A phenylalanine set among acidic and aliphatic side chains gave the binding site its character. It lay on a strand of the target, a YwpF-like family protein from Bacillaceae, against which an 84-residue minibinder was varied. Every structure and outcome described here was a model prediction, and none came from experiment.

Target sequence: MKTFRLVSLMVLHQDEQPSRIEEIPLMDGLIINQEDGENSWIVEAFIEKSYKPIFEKAKQANTKLNLQVTISKKSNDPASLLGEVKIIKEMDNSVSVLLEGNLVPSRLNMAEIVLTDLIQQGLQGEGLLAEFKNRLQEKKKPIQN

Starting binder sequence: MDIEILSLDENEAVIRFRGRELRASVSKQEDFITLKPYEEDDEPDAPIEFVAGNVRIIAILSDGRREIGNRVKGQPELWEAVVN

This is the structural model for those sequences.
């Protein structure tokens, strides 16, 4: 196993209209590559209690969260993780949340999100392709819907 | 569940977990340390690795489960103990 510092955590709320990105302020965080041949990663977020409901709701509903994580340095490119909430541990004024999932580069995930959004807008053919290319050149932000 | 670090230096730690004392090797990272018990245990949920910060410790168990514990209050910062 290899452990890295988790320096940024964002939750992408794709079930909302429009889709919303929520940054989860970290008091501390870590991410672990389990090196198990399954591309399995553990994310631990140490956060204020006010952010607990996001993870508790997902755990109770047995639904995965779309996460964007930044590893080691804030300047690094974010990666995507479809995270299953495994543990929520309350502490005095804080919560430790542990999630598991597969880590995927954000560029691939962003392309899929952009294409899905454009198809849902009814774009077709050359218009779809042109707007898809335009949107990917603005690759700094996830698309909100 | 509380996970207690009884002693810690650059190379070795002693951990109390579930009322048992475990000797472990130390690997230092920027803000965390990884503790790997030397001795294998036949118990189905034996700890295979701990990831420790200054406030919390994650135990990784042989049956695939994880546990999050508090570090006992009043102990020095992990980095102070490892560095000095």
């Amino acid at each position: 196993m290899k452990t890295f510092r988790l320096v940024s955590l964002m939750v992408l709320h794709q079930d909302e209209q429009p889709s919303r990105i929520e940054e989860i302020p970290l008091m501390d965080g870590l991410i672990i590559n389990q090196e198990d041949g399954e591309n399995s990663w553990i994310v631990e977020a140490f956060i204020e209690k006010s952010y607990k409901p996001i993870f508790e709701k997902a755990k109770q509903a047995n639904t995965k969260l779309n996460l964007q994580v930044t590893i080691s340095k804030k300047s690094n490119d974010p990666a995507s993780l479809l995270g299953e909430v495994k543990i929520i541990k309350e502490m005095d004024n804080s919560v430790s949340v542990l999630l598991e999932g597969n880590l995927v580069p954000s560029r691939l995930n962003m392309a899929e999100i952009v294409l899905t959004d454009l198809i849902q807008q009814g774009l077709q053919g050359e218009g779809l392709l042109a707007e898809f290319k335009n949107r990917l050149q603005e690759k700094k932000k996830p698309i909100q819907n | 569940m509380d996970i207690e670090i009884l002693s810690l230096d650059e190379n070795e730690a002693v951990i109390r977990f579930r009322g048992r004392e475990l000797r472990a090797s130390v690997s230092k990272q920027e803000d965390f340390i990884t503790l790997k018990p030397y001795e294998e245990d036949d118990e189905p949920d034996a700890p295979i690795e701990f990831v420790a910060g200054n406030v919390r410790i994650i135990a990784i168990l042989s049956d695939g489960r994880r546990e999050i514990g508090n570090r006992v209050k009043g102990q020095p910062e992990l980095w102070e103990a490892v560095v000095n």

In the starting model, binder V55 and R56 rested against this phenylalanine, F46. Binder D31, R56 and R66 formed salt bridges, while I58, I60 and I68 provided packing from the binder's strands. Each mutant was made from the current lead and compared with it, beginning with this design.

## Mutant 1: positions 31 and 49

Changing D to W at position 31 and E to Y at position 49 made the binder inferior to the current lead in predicted binding. Loop residue D31 had formed a salt bridge with target R5, and strand residue E49 had touched target M1. The mutant could not be placed reliably on the target, and the effects of the two aromatic rings could not be separated.

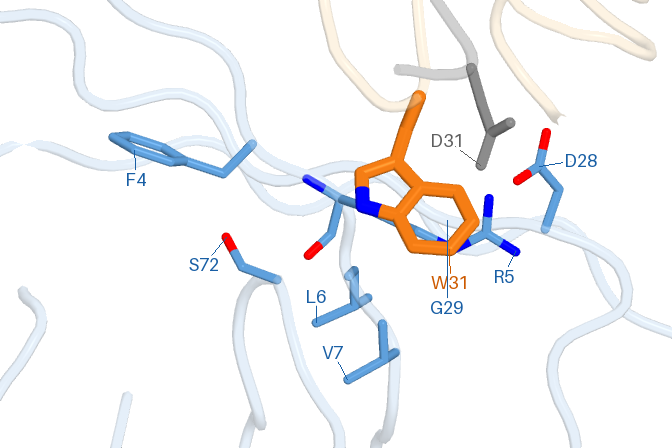
D to W at position 31, overlaid on the earlier pose, with the old side chain gray, the new one orange and target residues including R5 and D28 blue. Throughout, dashed lines are the polar contacts of just the one model drawn; the discussion ignores those that don't recur across predictions.

## Mutant 2: positions 56 and 73

R to K at position 56, with K to A at position 73, counted as a predicted loss for binding. From its loop, binder R56 had bridged target D28 and E44 and lain against F46 and M91, whereas binder K73 had no persistent contact. No dependable pose emerged. Lysine may have been unable to span two carboxylates as arginine did, although the second change confounded the comparison.

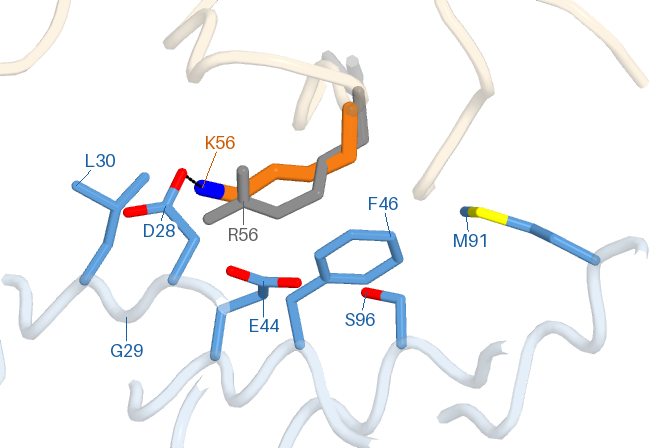
R to K at position 56, with target D28, E44, F46 and M91.

## Mutant 3: positions 51 and 70

For V to A at position 51 with N to R at position 70, the computed verdict was an impaired binder. Binder V51, on strand 5, had grazed target T3, L30 and I32, and binder N70, on strand 7, had met target M91. Alanine possibly left a hydrophobic patch less well covered, but the docking was uncertain and neither change was isolated.

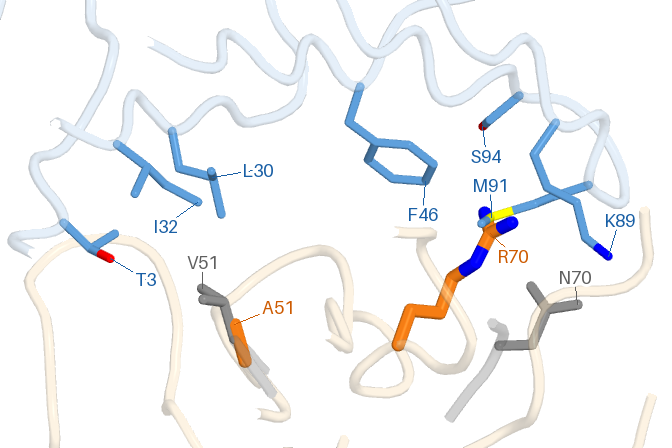
V to A at position 51 and N to R at position 70, overlaid on the earlier pose, with target L30, I32 and M91.

## Mutant 4: positions 30 and 32

The mutant carrying E to D at position 30 and F to W at position 32 was expected to bind more weakly than the current lead. Of these loop residues, only F32 had held a steady contact, with target L30. The larger indole may have fitted poorly there, though there was no trustworthy pose to support this.

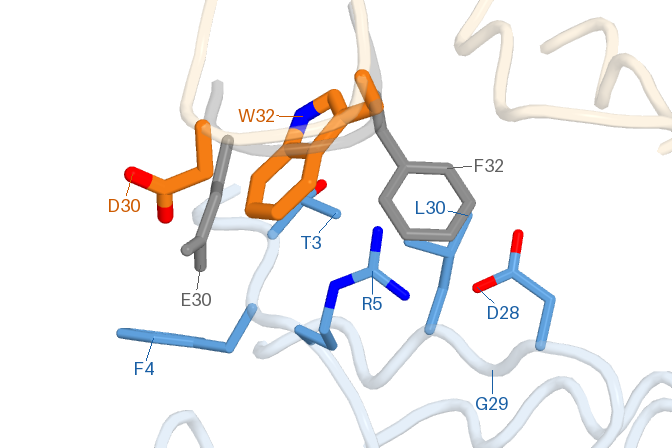
F to W at position 32 and E to D at position 30, with target T3, R5 and L30.

## Mutant 5: position 27

In modelled binding, S to E at position 27 left the binder on par with the current lead. Neither side chain engaged the target from this site on strand 3. Elsewhere, binder V51 gained packing against target I32 and binder I68 a backbone hydrogen bond to target K89, without evident benefit. The change was not kept.

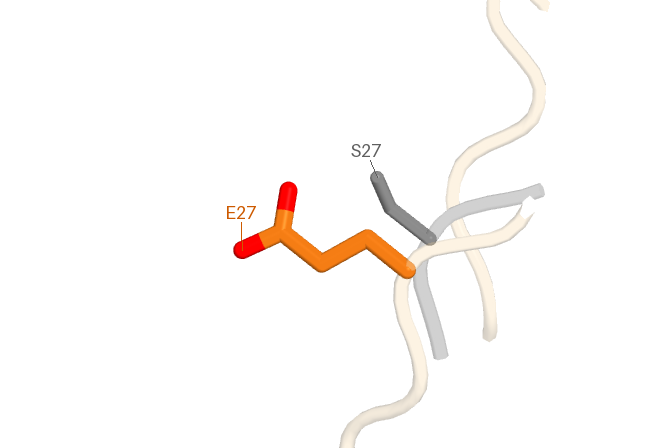
S to E at position 27, with no target residue near enough to be drawn.

## Mutant 6: position 68

I to M at position 68 was a losing change for predicted binding. On strand 7, the isoleucine had nestled among target I87, K89, S96 and L98; with methionine, the complex was no longer well defined. A longer, more flexible chain presumably suited this space less well than a compact, β-branched one.

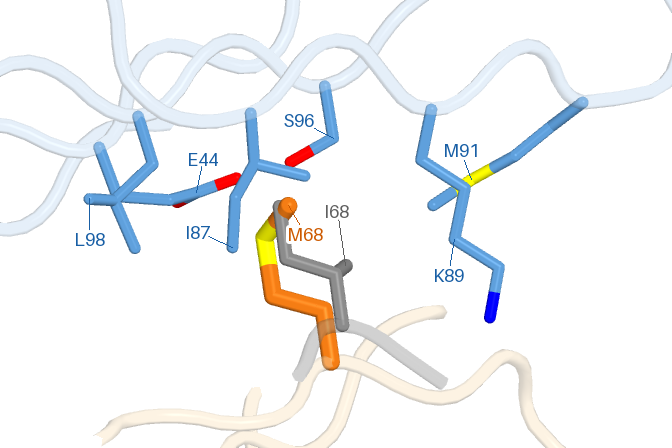
I to M at position 68, with target I87, K89, S96 and L98.

## Mutant 7: positions 34 and 70

The modelled verdict on T to Q at position 34 with N to R at position 70 was an improved binder. On strand 4, threonine had only brushed target T3, whereas the longer glutamine packed against it and formed a hydrogen bond. Binder R70 retained the contact with target M91. The new bond offered a plausible explanation, but neither change was tested alone. Both were carried forward.

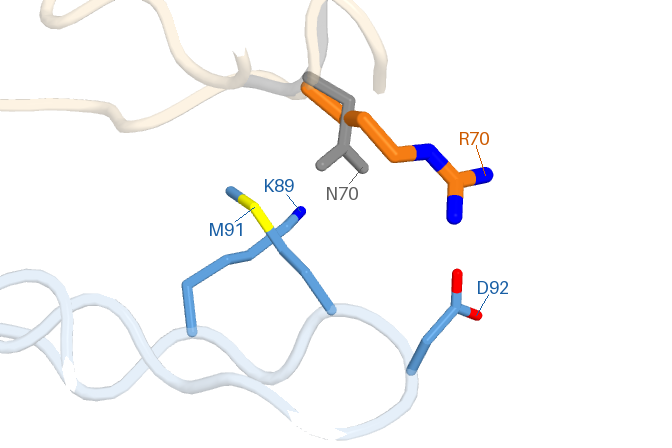
N to R at position 70, with target K89, M91 and D92.

## Mutant 8: positions 55 and 69

With V to E at position 55 and G to L at position 69, the binder was predicted to bind far more strongly than the current lead. Loop residue E55 lay against target F46 as valine had, while L69 on strand 7 lost glycine's marginal contact with target M91.

Farther away, binder N84 gained packing against target E90 and a hydrogen bond to its backbone. Binder R56 parted from target M91, and binder I68 from target I87 and S96. The local contacts did not explain so large a gain, which may have reflected a shift in the binder's seating. This mutant became the current lead.

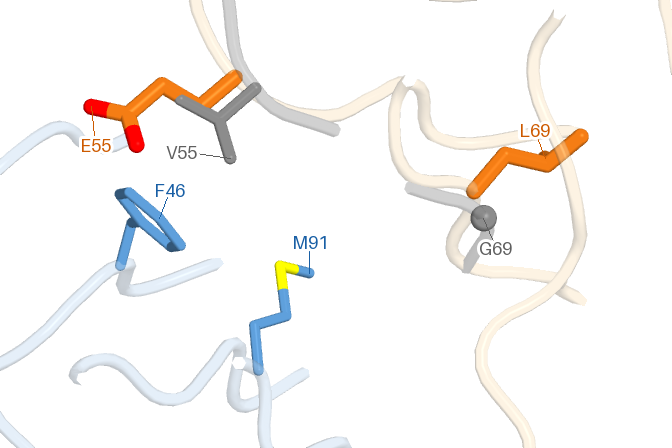
V to E at position 55 and G to L at position 69, with target F46 and M91.

## Mutant 9: positions 66 and 84

Changing R to Q at position 66 and N to Y at position 84 made predicted binding far inferior to that of the current lead. On strand 7, glutamine still touched target I42 and L98, but traded arginine's salt bridge with target E100 and hydrogen bond to target Q34 for a hydrogen bond to K86. The terminal tyrosine lost hold of target E90, and binder V82 lost its backbone bond to target K89. Either set of polar losses could have been responsible.

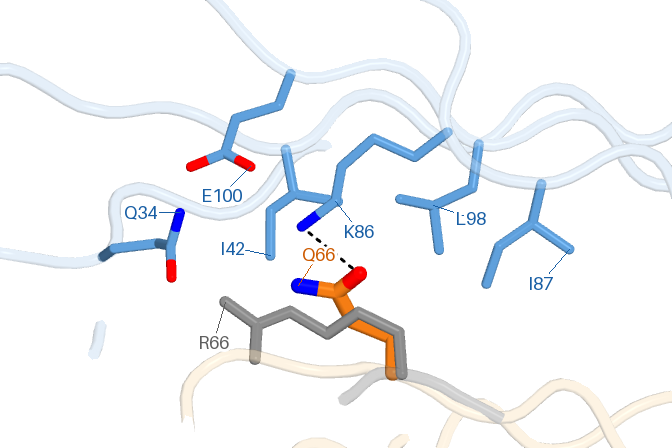
R to Q at position 66, with target Q34, K86, L98 and E100.

## Mutant 10: positions 68 and 70

I to Q at position 68, paired with R to W at position 70, amounted to a heavy loss in computed binding. Binder I68 had leaned on target K89, and binder R70 had skimmed target M91. A polar amide in place of a hydrocarbon, or a bulky ring nearby, might have disrupted the fit of strand 7, but no reliable complex was obtained.

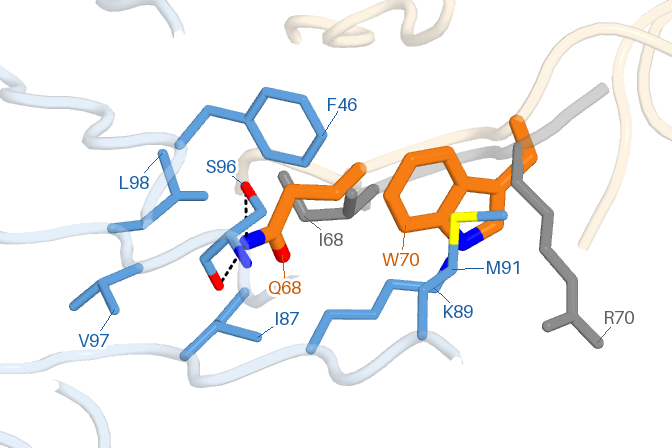
I to Q at position 68 and R to W at position 70, with target K89, M91 and S96.

## Mutant 11: position 55

For E to T at position 55, the predicted verdict was an impaired binder. Threonine still touched target F46, and binder R56 and I68 even regained some packing, so the contacts did not account for the decline. Glutamate's length or charge may have served this loop better than a short, β-branched residue such as threonine or the original valine.

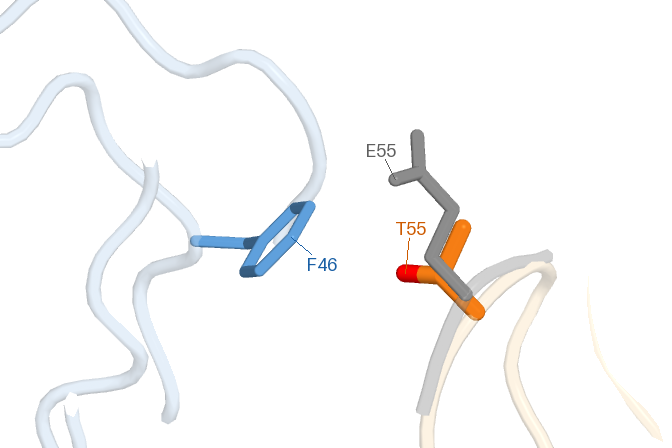
E to T at position 55, with target F46.

## Mutant 12: positions 54 and 84

The combination of N to S at position 54 and N to K at position 84 was expected to bind far more weakly than the current lead. Serine gave up a faint loop contact with target D28. Lysine lost the hydrogen bond and packing with target E90 and merely grazed the like-charged target K89. As in mutant 9, removal of binder N84 accompanied a steep decline, which suggested a role without isolating it.

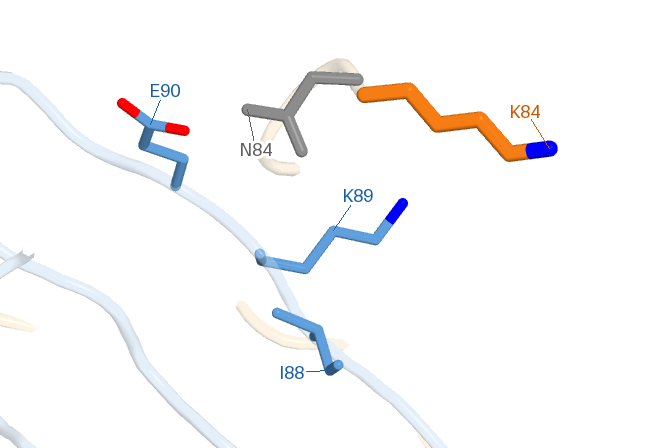
N to K at position 84, with target I88, K89 and E90.

## Mutant 13: position 56

R to W at position 56 rendered the binder far inferior to the current lead in modelled binding. Arginine had paired with target D28 and E44 while resting on F46, and the mutant found no convincing pose. Tryptophan could in principle pack against a phenyl ring, but it lacked the positive charge that the two acids probably required.

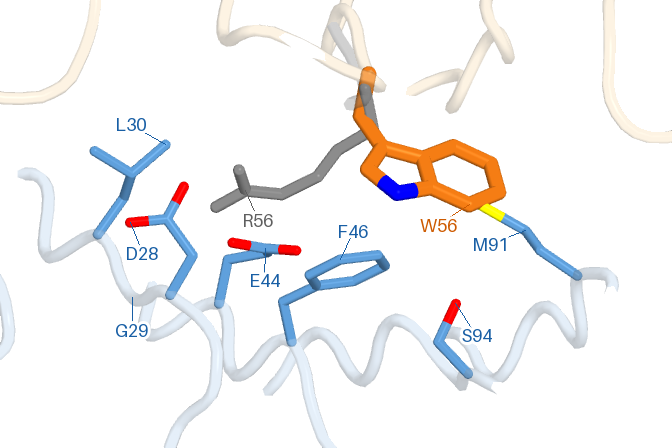
R to W at position 56, overlaid on the earlier pose, with target D28, E44 and F46.

## Mutant 14: position 49

E to H at position 49 was best described as neutral for predicted binding. On strand 5, histidine settled against target M1, where glutamate had made only glancing contact with M1 and T3. Binder F32, V51 and I68 also gained packing, but additional contact did not amount to improvement, and the change was set aside.

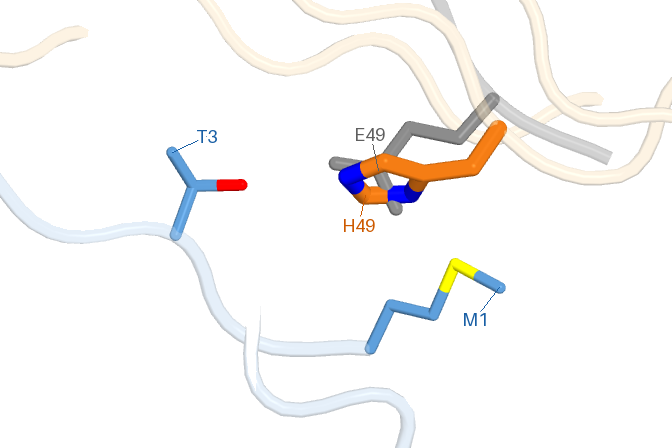
E to H at position 49, with target M1 and T3.

## Mutant 15: position 56

The computed verdict on R to Q at position 56 was a severely impaired binder. Glutamine could donate hydrogen bonds but could not replace the salt bridges to target D28 and E44, and the binder's placement became uncertain. Together with the lysine and tryptophan mutants, this suggested a need for both the charge and the broad, planar group of arginine.

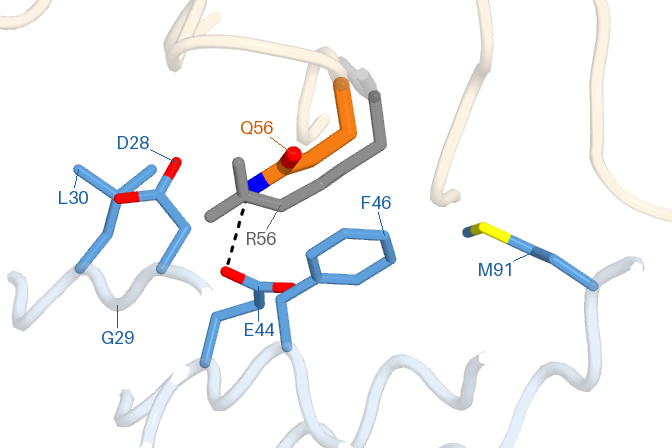
R to Q at position 56, with target D28, E44 and F46.

## Mutant 16: position 68

The mutant with I to V at position 68 was predicted to bind more strongly than the current lead. Valine kept the contact with target K89 and added one with S96, while binder I58 reached target L98 and binder R70 closed onto target M91. Removing one carbon while keeping the β-branch, which methionine and glutamine lacked, may have let the strands sit closer to the target. The change was carried forward.

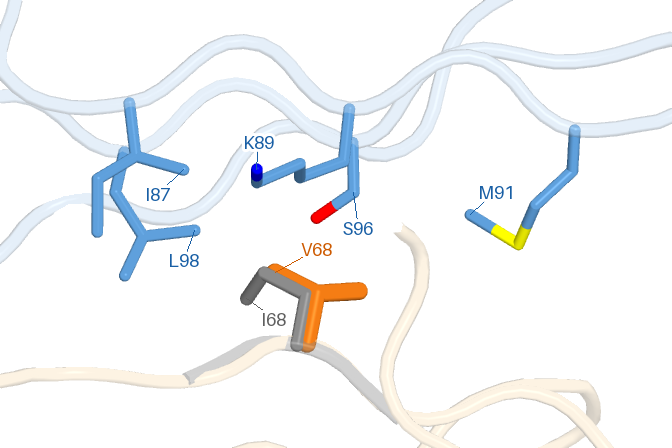
I to V at position 68, with target K89, M91, S96 and L98.

## Mutant 17: positions 31 and 81

D to T at position 31 with A to Q at position 81 left expected binding level with the current lead. Threonine stayed against target R5 without the salt bridge, and binder N54 lost a backbone hydrogen bond to target D28. Position 81, on strand 8, made no lasting contact in either form. The bridge to R5 therefore appeared dispensable here, but the changes were not retained.

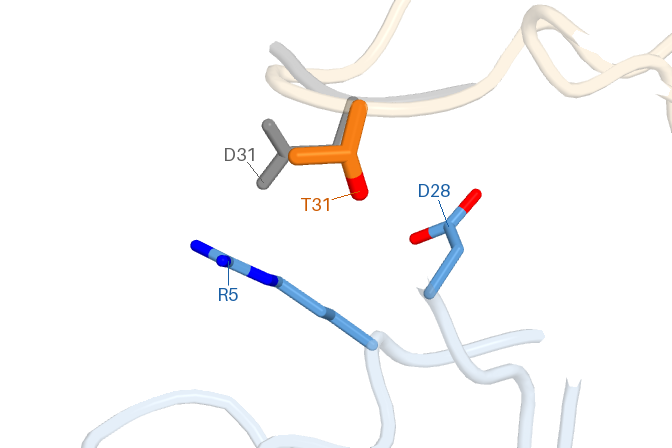
D to T at position 31, with target R5 and D28.

## Mutant 18: positions 10 and 49

E to S at position 10 with E to D at position 49 counted as neutral for modelled binding. Loop position 10 had no stable contact before or after. The shorter D49 still brushed target M1 but no longer T3, and binder Q34 lost its packing against T3. Position 49 again seemed tolerant of modest changes, and the current lead stood.

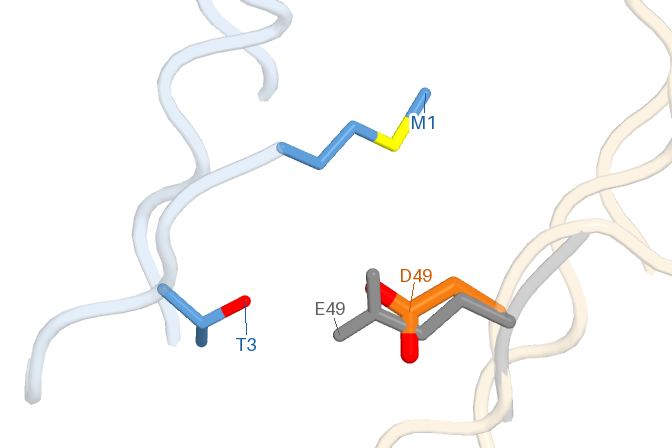
E to D at position 49, with target M1 and T3.

## The resulting design

The best design overall was mutant 16, whose predicted binding was far better than that of the start and whose interface was modelled with confidence. It carried T to Q at position 34, V to E at position 55, I to V at position 68, G to L at position 69 and N to R at position 70.

Final binder sequence: MDIEILSLDENEAVIRFRGRELRASVSKQEDFIQLKPYEEDDEPDAPIEFVAGNERIIAILSDGRREVLRRVKGQPELWEAVVN

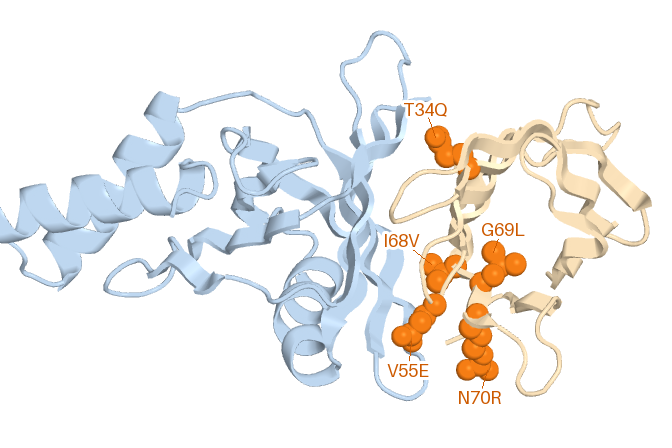
The whole final complex, with the target pale blue, the binder pale orange and side chains that differ from the start as orange spheres.

The predictions most clearly favored arginine at binder position 56, bridging target D28 and E44 beside F46, and a small, β-branched hydrophobic residue at position 68, against target K89 and S96. At position 55, also on F46, they preferred glutamate to threonine. Paired changes gave less direct support to binder R66 opposite target E100 and Q34, binder N84 at the backbone of target E90, and binder Q34 at target T3; the separate contributions of binder L69 and R70 remained unknown. In the final model, binder F32 and V51 also covered target L30, binder V82 made a backbone hydrogen bond to target K89, and binder K73 paired with target D92.

Binder positions 10, 27, 31, 49 and 81 accepted at least some substitutions. The predictions disfavored replacing R56 or placing long, flexible side chains at position 68. With the caution owed to paired changes, they also argued against removing R66 or N84, trimming V51, or introducing tryptophan at positions 31, 32 or 70.